Interviewer: One target lysine, on a helix near the start of the chain, lies among aromatic rings from both antibody chains. The target is a bacterial CMP/dCMP deaminase zinc-binding protein: MQHTQLYKKAQALTNTRTLTPECVVGEVGCALQTDRGNMYVGTSIDAACGIGFCAEQSAIASMVAGGESRITAIVAVDSNGNIVPPCGRCREMIYQVNHDNIDTEVMLAEDRMIKLADLLPERWQAIR

The starting antibody Fv is: VH: EVQLVESGGGLVQPGGSLRLSCAASGFTFKFGGMSWVRQAPGKGLEWVATIWSIRDEKYYLDSVKGRFTISRDSSKNTLYLQMNSLRAEDTAVYYCAPWPTKDGGYWGQGTLVTVSS VL: DIQMTQSPSSLSASVGDRVTITCKASQNIDKFLAWYQQKPGKAPKTLIYLASNLQTGVPSRFSGSGSGTDFTLTISSLQPEDFATYFCLQDDSDPWTFGQGTKVEIK

In silico complex, binder last:
Amino acid sequence: MQHTQLYKKAQALTNTRTLTPECVVGEVGCALQTDRGNMYVGTSIDAACGIGFCAEQSAIASMVAGGESRITAIVAVDSNGNIVPPCGRCREMIYQVNHDNIDTEVMLAEDRMIKLADLLPERWQAIR
Amino acid sequence: EVQLVESGGGLVQPGGSLRLSCAASGFTFKFGGMSWVRQAPGKGLEWVATIWSIRDEKYYLDSVKGRFTISRDSSKNTLYLQMNSLRAEDTAVYYCAPWPTKDGGYWGQGTLVTVSS
Amino acid sequence: DIQMTQSPSSLSASVGDRVTITCKASQNIDKFLAWYQQKPGKAPKTLIYLASNLQTGVPSRFSGSGSGTDFTLTISSLQPEDFATYFCLQDDSDPWTFGQGTKVEIK
Repeated sequence: MQHTQLYKKAQALTNTRTLTPECVVGEVGCALQTDRGNMYVGTSIDAACGIGFCAEQSAIASMVAGGESRITAIVAVDSNGNIVPPCGRCREMIYQVNHDNIDTEVMLAEDRMIKLADLLPERWQAIR
Repeated sequence: EVQLVESGGGLVQPGGSLRLSCAASGFTFKFGGMSWVRQAPGKGLEWVATIWSIRDEKYYLDSVKGRFTISRDSSKNTLYLQMNSLRAEDTAVYYCAPWPTKDGGYWGQGTLVTVSS
Repeated sequence: DIQMTQSPSSLSASVGDRVTITCKASQNIDKFLAWYQQKPGKAPKTLIYLASNLQTGVPSRFSGSGSGTDFTLTISSLQPEDFATYFCLQDDSDPWTFGQGTKVEIK
């Protein structure tokens, strides 16, 4: 696993720009690596009426379009180069696309990787 | 304002050693890479080594592996290049520079290393 | 190693001319390409990062384009201070490699 490459790919997607007055893209970039060694990337869309989505959702959409679902590592980076933890929606989405993603390594800082299990400990799916 | 100042160059005989320093101000190491790049007299630019803040991952030009060691000291905001077993072909001006990103547009002015008998 | 081939190696141009410099990578480097300007006796200065993003403080007459293997630096209207040597750099994979440079001279 090349954490530096994951970070570089994510930061490359952080070109913040205004597409329309109500739509800003590129404030956050995300990169993920699959168990087949492929990397997928995505950028954030901040849009009015609550229809935007996180960079992680964008990267996951690209991964599933590529026919994959097992994520070994994931990172999100803001336009200042800071690593940003996934929001609750994104933690849930990582798990829902493949339950083996409970072992996905989520990069939280330069020397801090944590498994999704520790970011989503009381999963509603397990109750049933 | 970001400033990068290289030092530690000089004249050294083949087989000798030098330690280059790059002091940064207005810039602190975060989630990024810092590199040494050299330029032999009248020649183009050649990448030498990079250290990334992520897990201190280090990468080297093949011809310097085992001889050069890149390192950093975050408390001093300083990048280092330890050069051992120097050869005539290592003669160059050595620059430090960050990985090119939004915040990485600054190079130092360089320090000259001359390796000759 | 990824080879970076710049074209042309030198050119002569007049103030006001449109100048185009190309850089070709021996394999796909995505957008991990930067452009640098170097004047004699000076350190390089970053112009473009990630193929197309203009570095802070660089005049808008400079632009970069391309992805994959073919990249272009354009100076839309050459100014007297633009006579320099220009280098591309790929930073996609180790070792990072520079193009050989393009010297832009007064005609």

What surrounds that lysine?

Designer: Lys8 meets VH Trp52, VH Trp99 and VL Phe32. Its helix also presents His3, Thr4, Tyr7, Lys9 and Ala12, and the VH loops reach the target's loops around Ser79 and Glu110. Every structure and outcome here is a model's prediction, not a measurement. Antibody residues are marked VH or VL and numbered sequentially along each chain; unmarked residues are the target's. The parent is the best design so far.

Interviewer: Evaluate VH p.Ile54Tyr with VH p.Arg55Leu, both in CDR-H2. The isoleucine rests against His3, Tyr7 and Glu110, and the arginine hydrogen-bonds to His3 and, through its backbone, Asp111. Better, worse or equivalent?

Designer: A far worse binder, by prediction. The mutant has no reliable placement on the target. Tyrosine may crowd the site, and leucine lacks arginine's polar tip, but the effects cannot be separated.

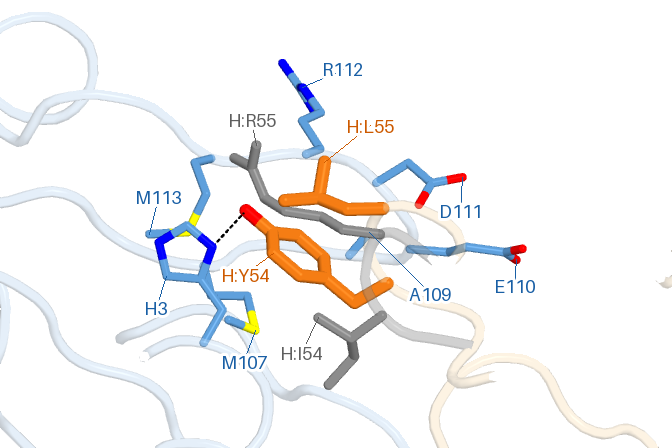
VH p.Ile54Tyr and VH p.Arg55Leu near His3 and Glu110, with old side chains gray, new ones orange and target residues blue. The close-ups each come from a single predicted structure, whose polar contacts are dashed; some don't hold up in repeat predictions, and the text doesn't count them.

Interviewer: How does VH p.Arg55Trp with VL p.Asp92Thr compare with the parent? The same arginine changes, along with a CDR-L3 aspartate that grazes Gln5, Lys8 and Lys9.

Designer: Its predicted affinity falls far short. No convincing complex emerges, so there are no contacts to explain it, though tryptophan could be too bulky beside His3.

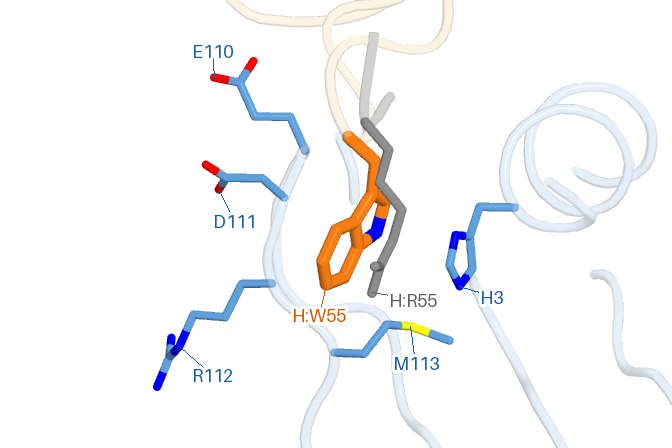
VH p.Arg55Trp beside His3 and Glu110 through Met113.

Interviewer: VH Glu57 hydrogen-bonds to Thr4, and VH Thr101 in CDR-H3 brushes Gln11. Do VH p.Glu57Leu and VH p.Thr101Val tighten or loosen the modelled complex?

Designer: They loosen it greatly, leaving the binding position uncertain. Both remove polar groups, and losing the bond to Thr4 is a plausible cost.

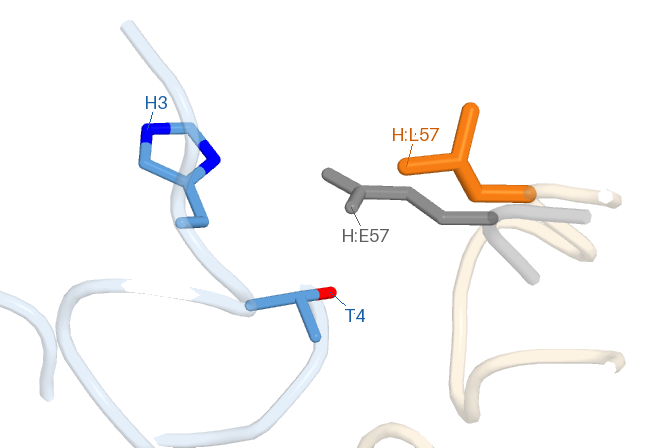
VH p.Glu57Leu near His3 and Thr4, with the mutant overlaid on the parent's pose.

Interviewer: Evaluate VH p.Lys102Ser with VL p.Leu50Met. The CDR-H3 lysine hydrogen-bonds to Ser79's backbone, and the CDR-L2 leucine sits against Ala12.

Designer: Predicted binding is much worse, with no dependable pose. Serine is probably too short to reach Ser79, and flexible methionine may cover Ala12 less snugly.

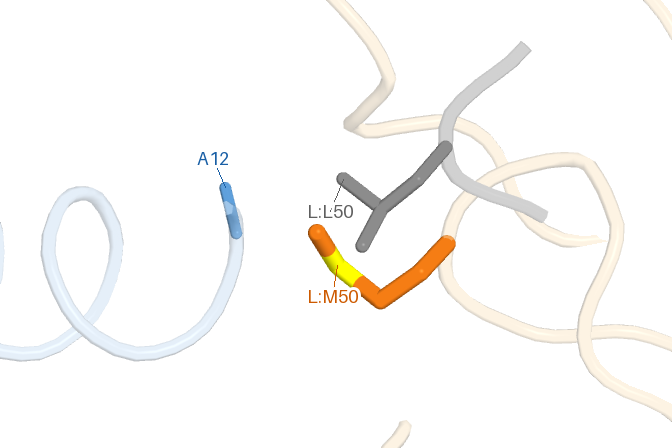
VL p.Leu50Met beside Ala12.

Interviewer: How does VL p.Asp30Asn with VL p.Asp92Lys compare? The first aspartate, in CDR-L1, forms a salt bridge with Lys9; the second skims Gln5, Lys8 and Lys9.

Designer: It falls well below the parent in predicted affinity and cannot be placed with confidence. Removing two negative charges and adding a positive one likely suits these target lysines poorly.

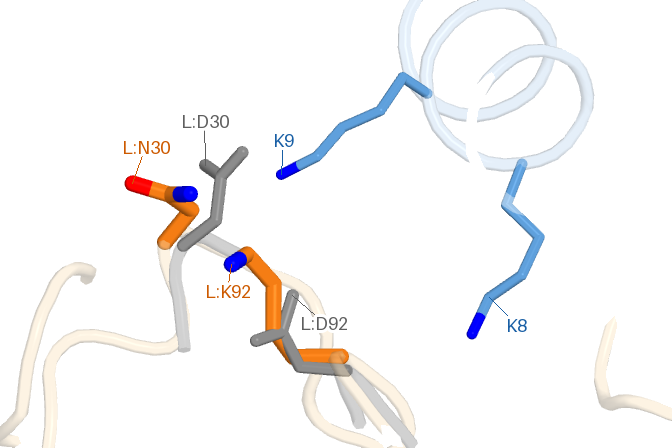
VL p.Asp30Asn and VL p.Asp92Lys near Lys8 and Lys9, with the mutant overlaid on the parent's pose.

Interviewer: Do VH p.Arg55Phe and VL p.Asp92Leu tighten or loosen it? Again, the arginine bonds to His3 and Asp111, and the aspartate has only glancing contacts.

Designer: They tighten the modelled complex greatly, and this mutant becomes the parent. VH Phe55 lies against His3 and the stretch from Glu110 to Met113, with a backbone-to-backbone hydrogen bond to Glu110. VL Leu92 bonds through its backbone to Gln5 and Lys8. VH Ile54 now reaches Met107, and VH Glu57 adds bonds to His3 and Thr4's backbone. A flat ring of moderate size seems to fit where tryptophan may not, though the mutations share the credit.

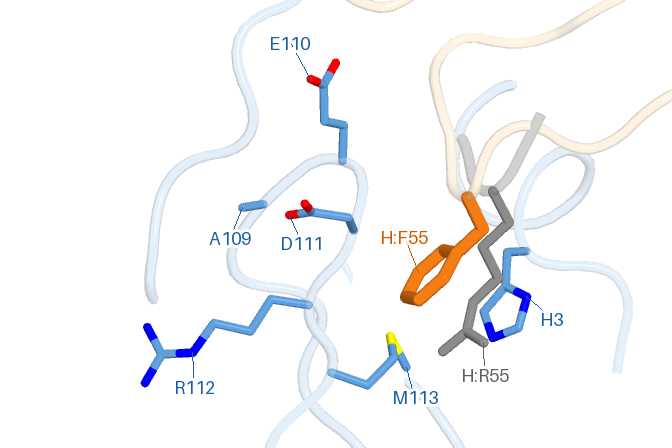
VH p.Arg55Phe beside His3 and Ala109 through Met113.

Interviewer: Evaluate VH p.Ser53Lys with VH p.Phe55Leu. The CDR-H2 serine just reaches Glu110, while the ring has that broad contact from His3 to Met113.

Designer: A worse binder, as predicted. VH Lys53 makes a salt bridge with Glu110. VH Leu55 keeps the backbone bond but packs only against His3, and VH Glu57 loses a bond to Thr4. The lost packing probably outweighs the new charge pair.

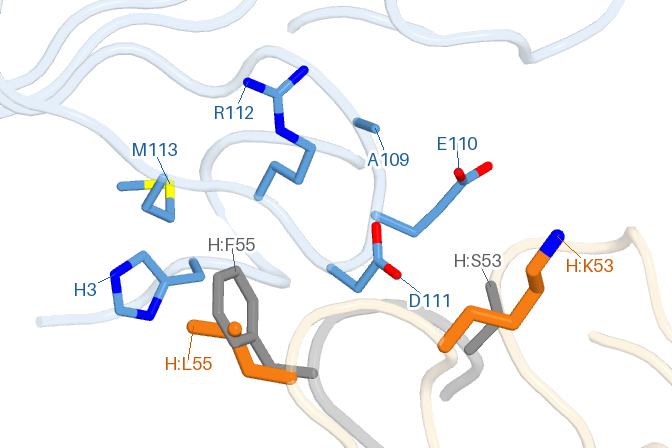
VH p.Ser53Lys and VH p.Phe55Leu near His3 and Ala109 through Met113.

Interviewer: How does VH p.Tyr59Phe with VL p.Trp96Arg compare? The tyrosine lightly touches Thr4, and the CDR-L3 tryptophan lightly touches Lys8.

Designer: Its predicted affinity falls short. VH Phe59 has no lasting target contact, and VL Arg96 puts positive charge close to Lys8, suggesting repulsion.

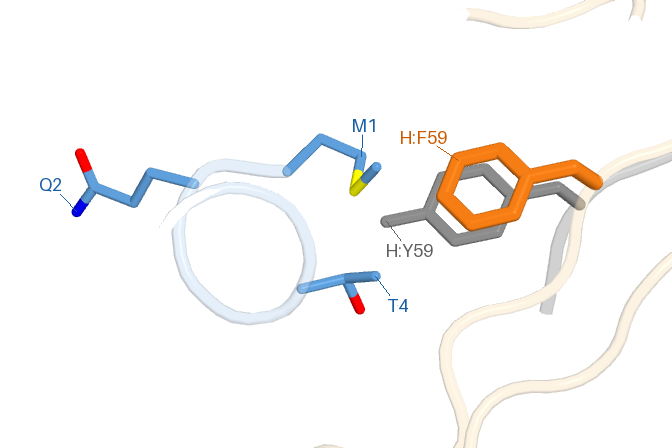
VH p.Tyr59Phe near Met1, Gln2 and Thr4.

Interviewer: Do VH p.Ser53Lys and VL p.Asp30Glu tighten or loosen it? The serine is at the edge of Glu110, and the aspartate pairs with Lys9.

Designer: They tighten the modelled complex, and both carry forward. VH Lys53 forms the salt bridge with Glu110, lies against Tyr7 and hydrogen-bonds to Gly81's backbone. VL Glu30 keeps the bridge to Lys9, while VH Phe31 gives up Tyr7 and Asn82. The lysine's reach may help now that VH Phe55 stays in place, but neither mutation is tested alone.

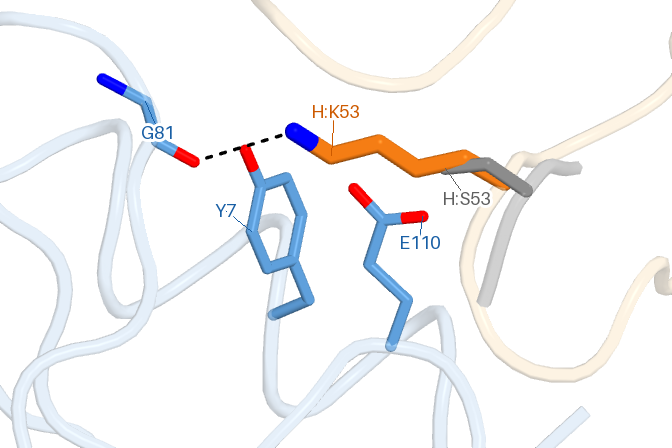
VH p.Ser53Lys among Tyr7, Gly81 and Glu110.

Interviewer: Evaluate VH p.Phe55Leu with VH p.Glu57Trp. The ring covers His3 and Asp111 through Met113, and the glutamate hydrogen-bonds to His3 and Thr4.

Designer: Predicted binding is far worse, with no trustworthy pose. Leucine offers less surface, and tryptophan cannot accept hydrogen bonds as glutamate does, so CDR-H2 may lose both holds.

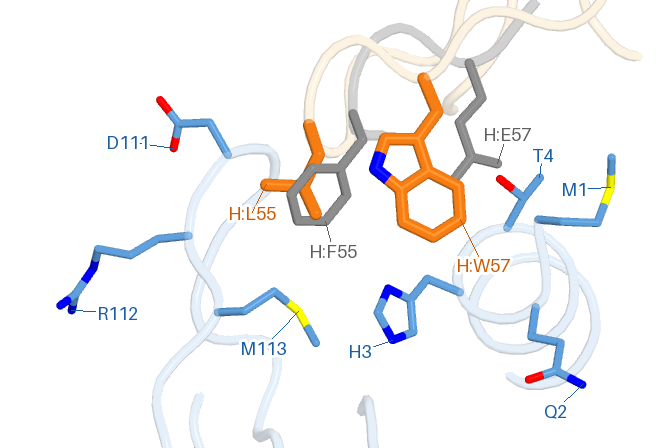
VH p.Phe55Leu and VH p.Glu57Trp near Met1 through Thr4 and Asp111 through Met113.

Interviewer: How does VH p.Ile54Leu with VH p.Thr101Ser compare? The isoleucine nestles among His3, Tyr7, Met107 and Glu110; the threonine brushes Gln11.

Designer: It falls short in predicted affinity. VH Leu54 keeps those neighbours and adds Thr4, VH Ser101 still brushes Gln11, and contacts with Thr4 and Lys8 appear elsewhere. However, VH Lys53 loses Tyr7 and Gly81. Altered branching may shift the loop, but the contacts don't clearly explain the result.

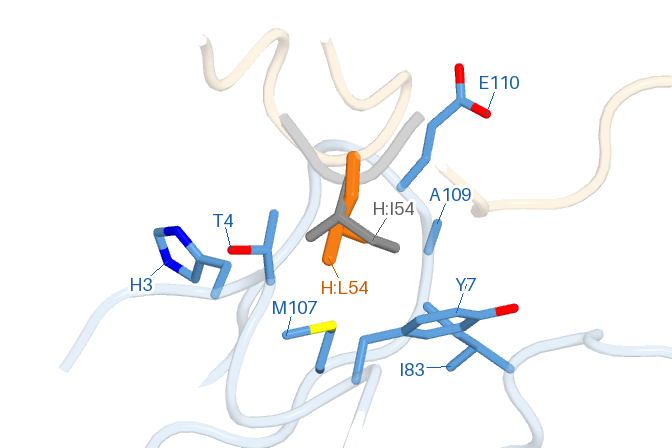
VH p.Ile54Leu among His3, Thr4, Tyr7, Met107 and Glu110.

Interviewer: Do VH p.Phe31Lys and VH p.Trp99Tyr tighten or loosen it? The CDR-H1 phenylalanine contacts Gln11, Asn80 and Gly81, and the CDR-H3 tryptophan contacts Lys8 and Gln11.

Designer: Neither; predicted binding is about the same, and the parent stays. VH Lys31 lies against Asn80 and bonds to its backbone, and VH Tyr99 keeps Lys8. VH Lys53 again loses Tyr7 and Gly81, while VH Glu57 and VH Tyr59 gain contacts around His3 and Thr4. Gains and losses appear to balance.

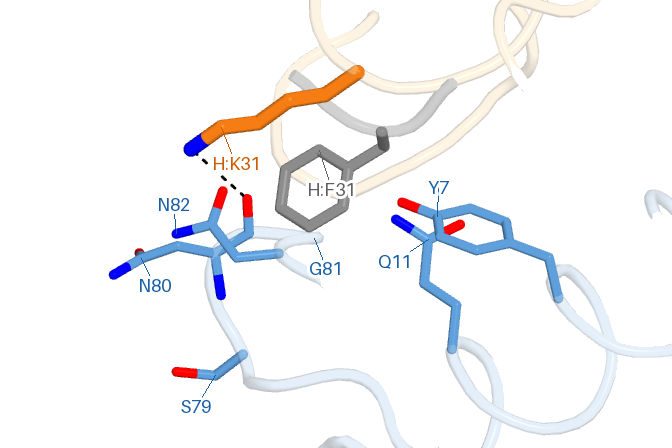
VH p.Phe31Lys near Tyr7, Gln11 and Ser79 through Asn82.

Interviewer: Evaluate VH p.Lys53Phe with VL p.Leu92Arg. The lysine engages Glu110, Tyr7 and Gly81; the leucine's backbone bonds to Gln5 and Lys8.

Designer: A far worse binder, by prediction. VH Phe53 scarcely meets Glu110. VL Arg92 hydrogen-bonds to Gln5 but sits close to Lys9. A lost salt bridge and added repulsion probably both contribute.

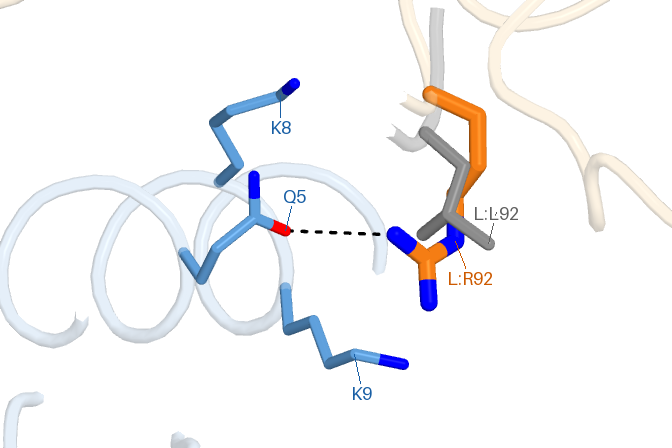
VL p.Leu92Arg near Gln5, Lys8 and Lys9.

Interviewer: How does VL p.Phe32Ile with VL p.Asp94Ser compare? The CDR-L1 ring rests against Lys9 and Ala12, and the aspartate has no persistent target contact.

Designer: Its predicted affinity falls far short, and its placement is uncertain. Isoleucine may fail to replace the flat face against the helix, although losing the aspartate could matter indirectly.

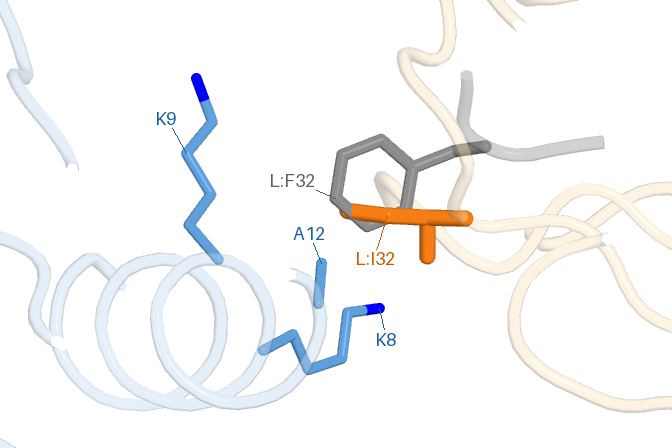
VL p.Phe32Ile beside Lys8, Lys9 and Ala12.

Interviewer: Which design is best overall?

Designer: The one carrying VH p.Ser53Lys, VH p.Arg55Phe, VL p.Asp30Glu and VL p.Asp92Leu. It is predicted to bind far better than the start, with moderate confidence in the interface. Its sequence is: VH: EVQLVESGGGLVQPGGSLRLSCAASGFTFKFGGMSWVRQAPGKGLEWVATIWKIFDEKYYLDSVKGRFTISRDSSKNTLYLQMNSLRAEDTAVYYCAPWPTKDGGYWGQGTLVTVSS VL: DIQMTQSPSSLSASVGDRVTITCKASQNIEKFLAWYQQKPGKAPKTLIYLASNLQTGVPSRFSGSGSGTDFTLTISSLQPEDFATYFCLQDLSDPWTFGQGTKVEIK

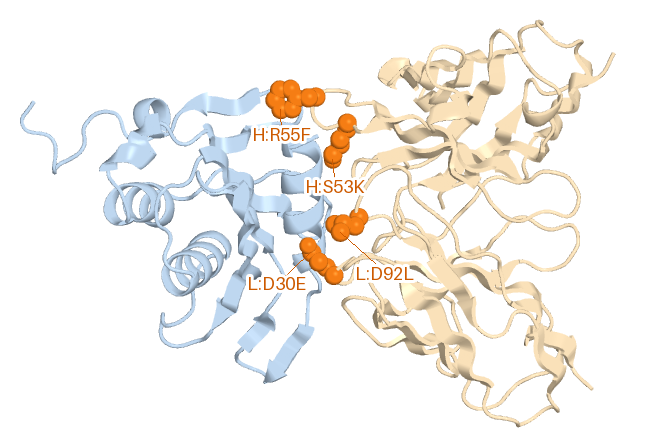
The whole final complex, with the target pale blue, the binder pale orange and side chains that differ from the start as orange spheres.

Interviewer: What does this target want from a binder?

Designer: The predictions favor a CDR-H2 that bridges the helix and the Glu110 loop: VH Lys53 for charge pairing, VH Ile54 for compact packing, VH Phe55 as a flat ring, and VH Glu57 for hydrogen bonds to His3 and Thr4. Along the helix they favor aromatics at VH 52, VH 99 and VL 32, an acid at VL 30 facing Lys9, and leucine at VL 50 and VL 92. VH Lys102 supplies the reach to Ser79, while VH 31 seems more tolerant.

They disfavor positive charge at VL 92 or VL 96 near the target's lysines, leucine or tryptophan at VH 55, and hydrophobic replacements at VH 57. Since every mutant changes two positions, each preference remains an inference.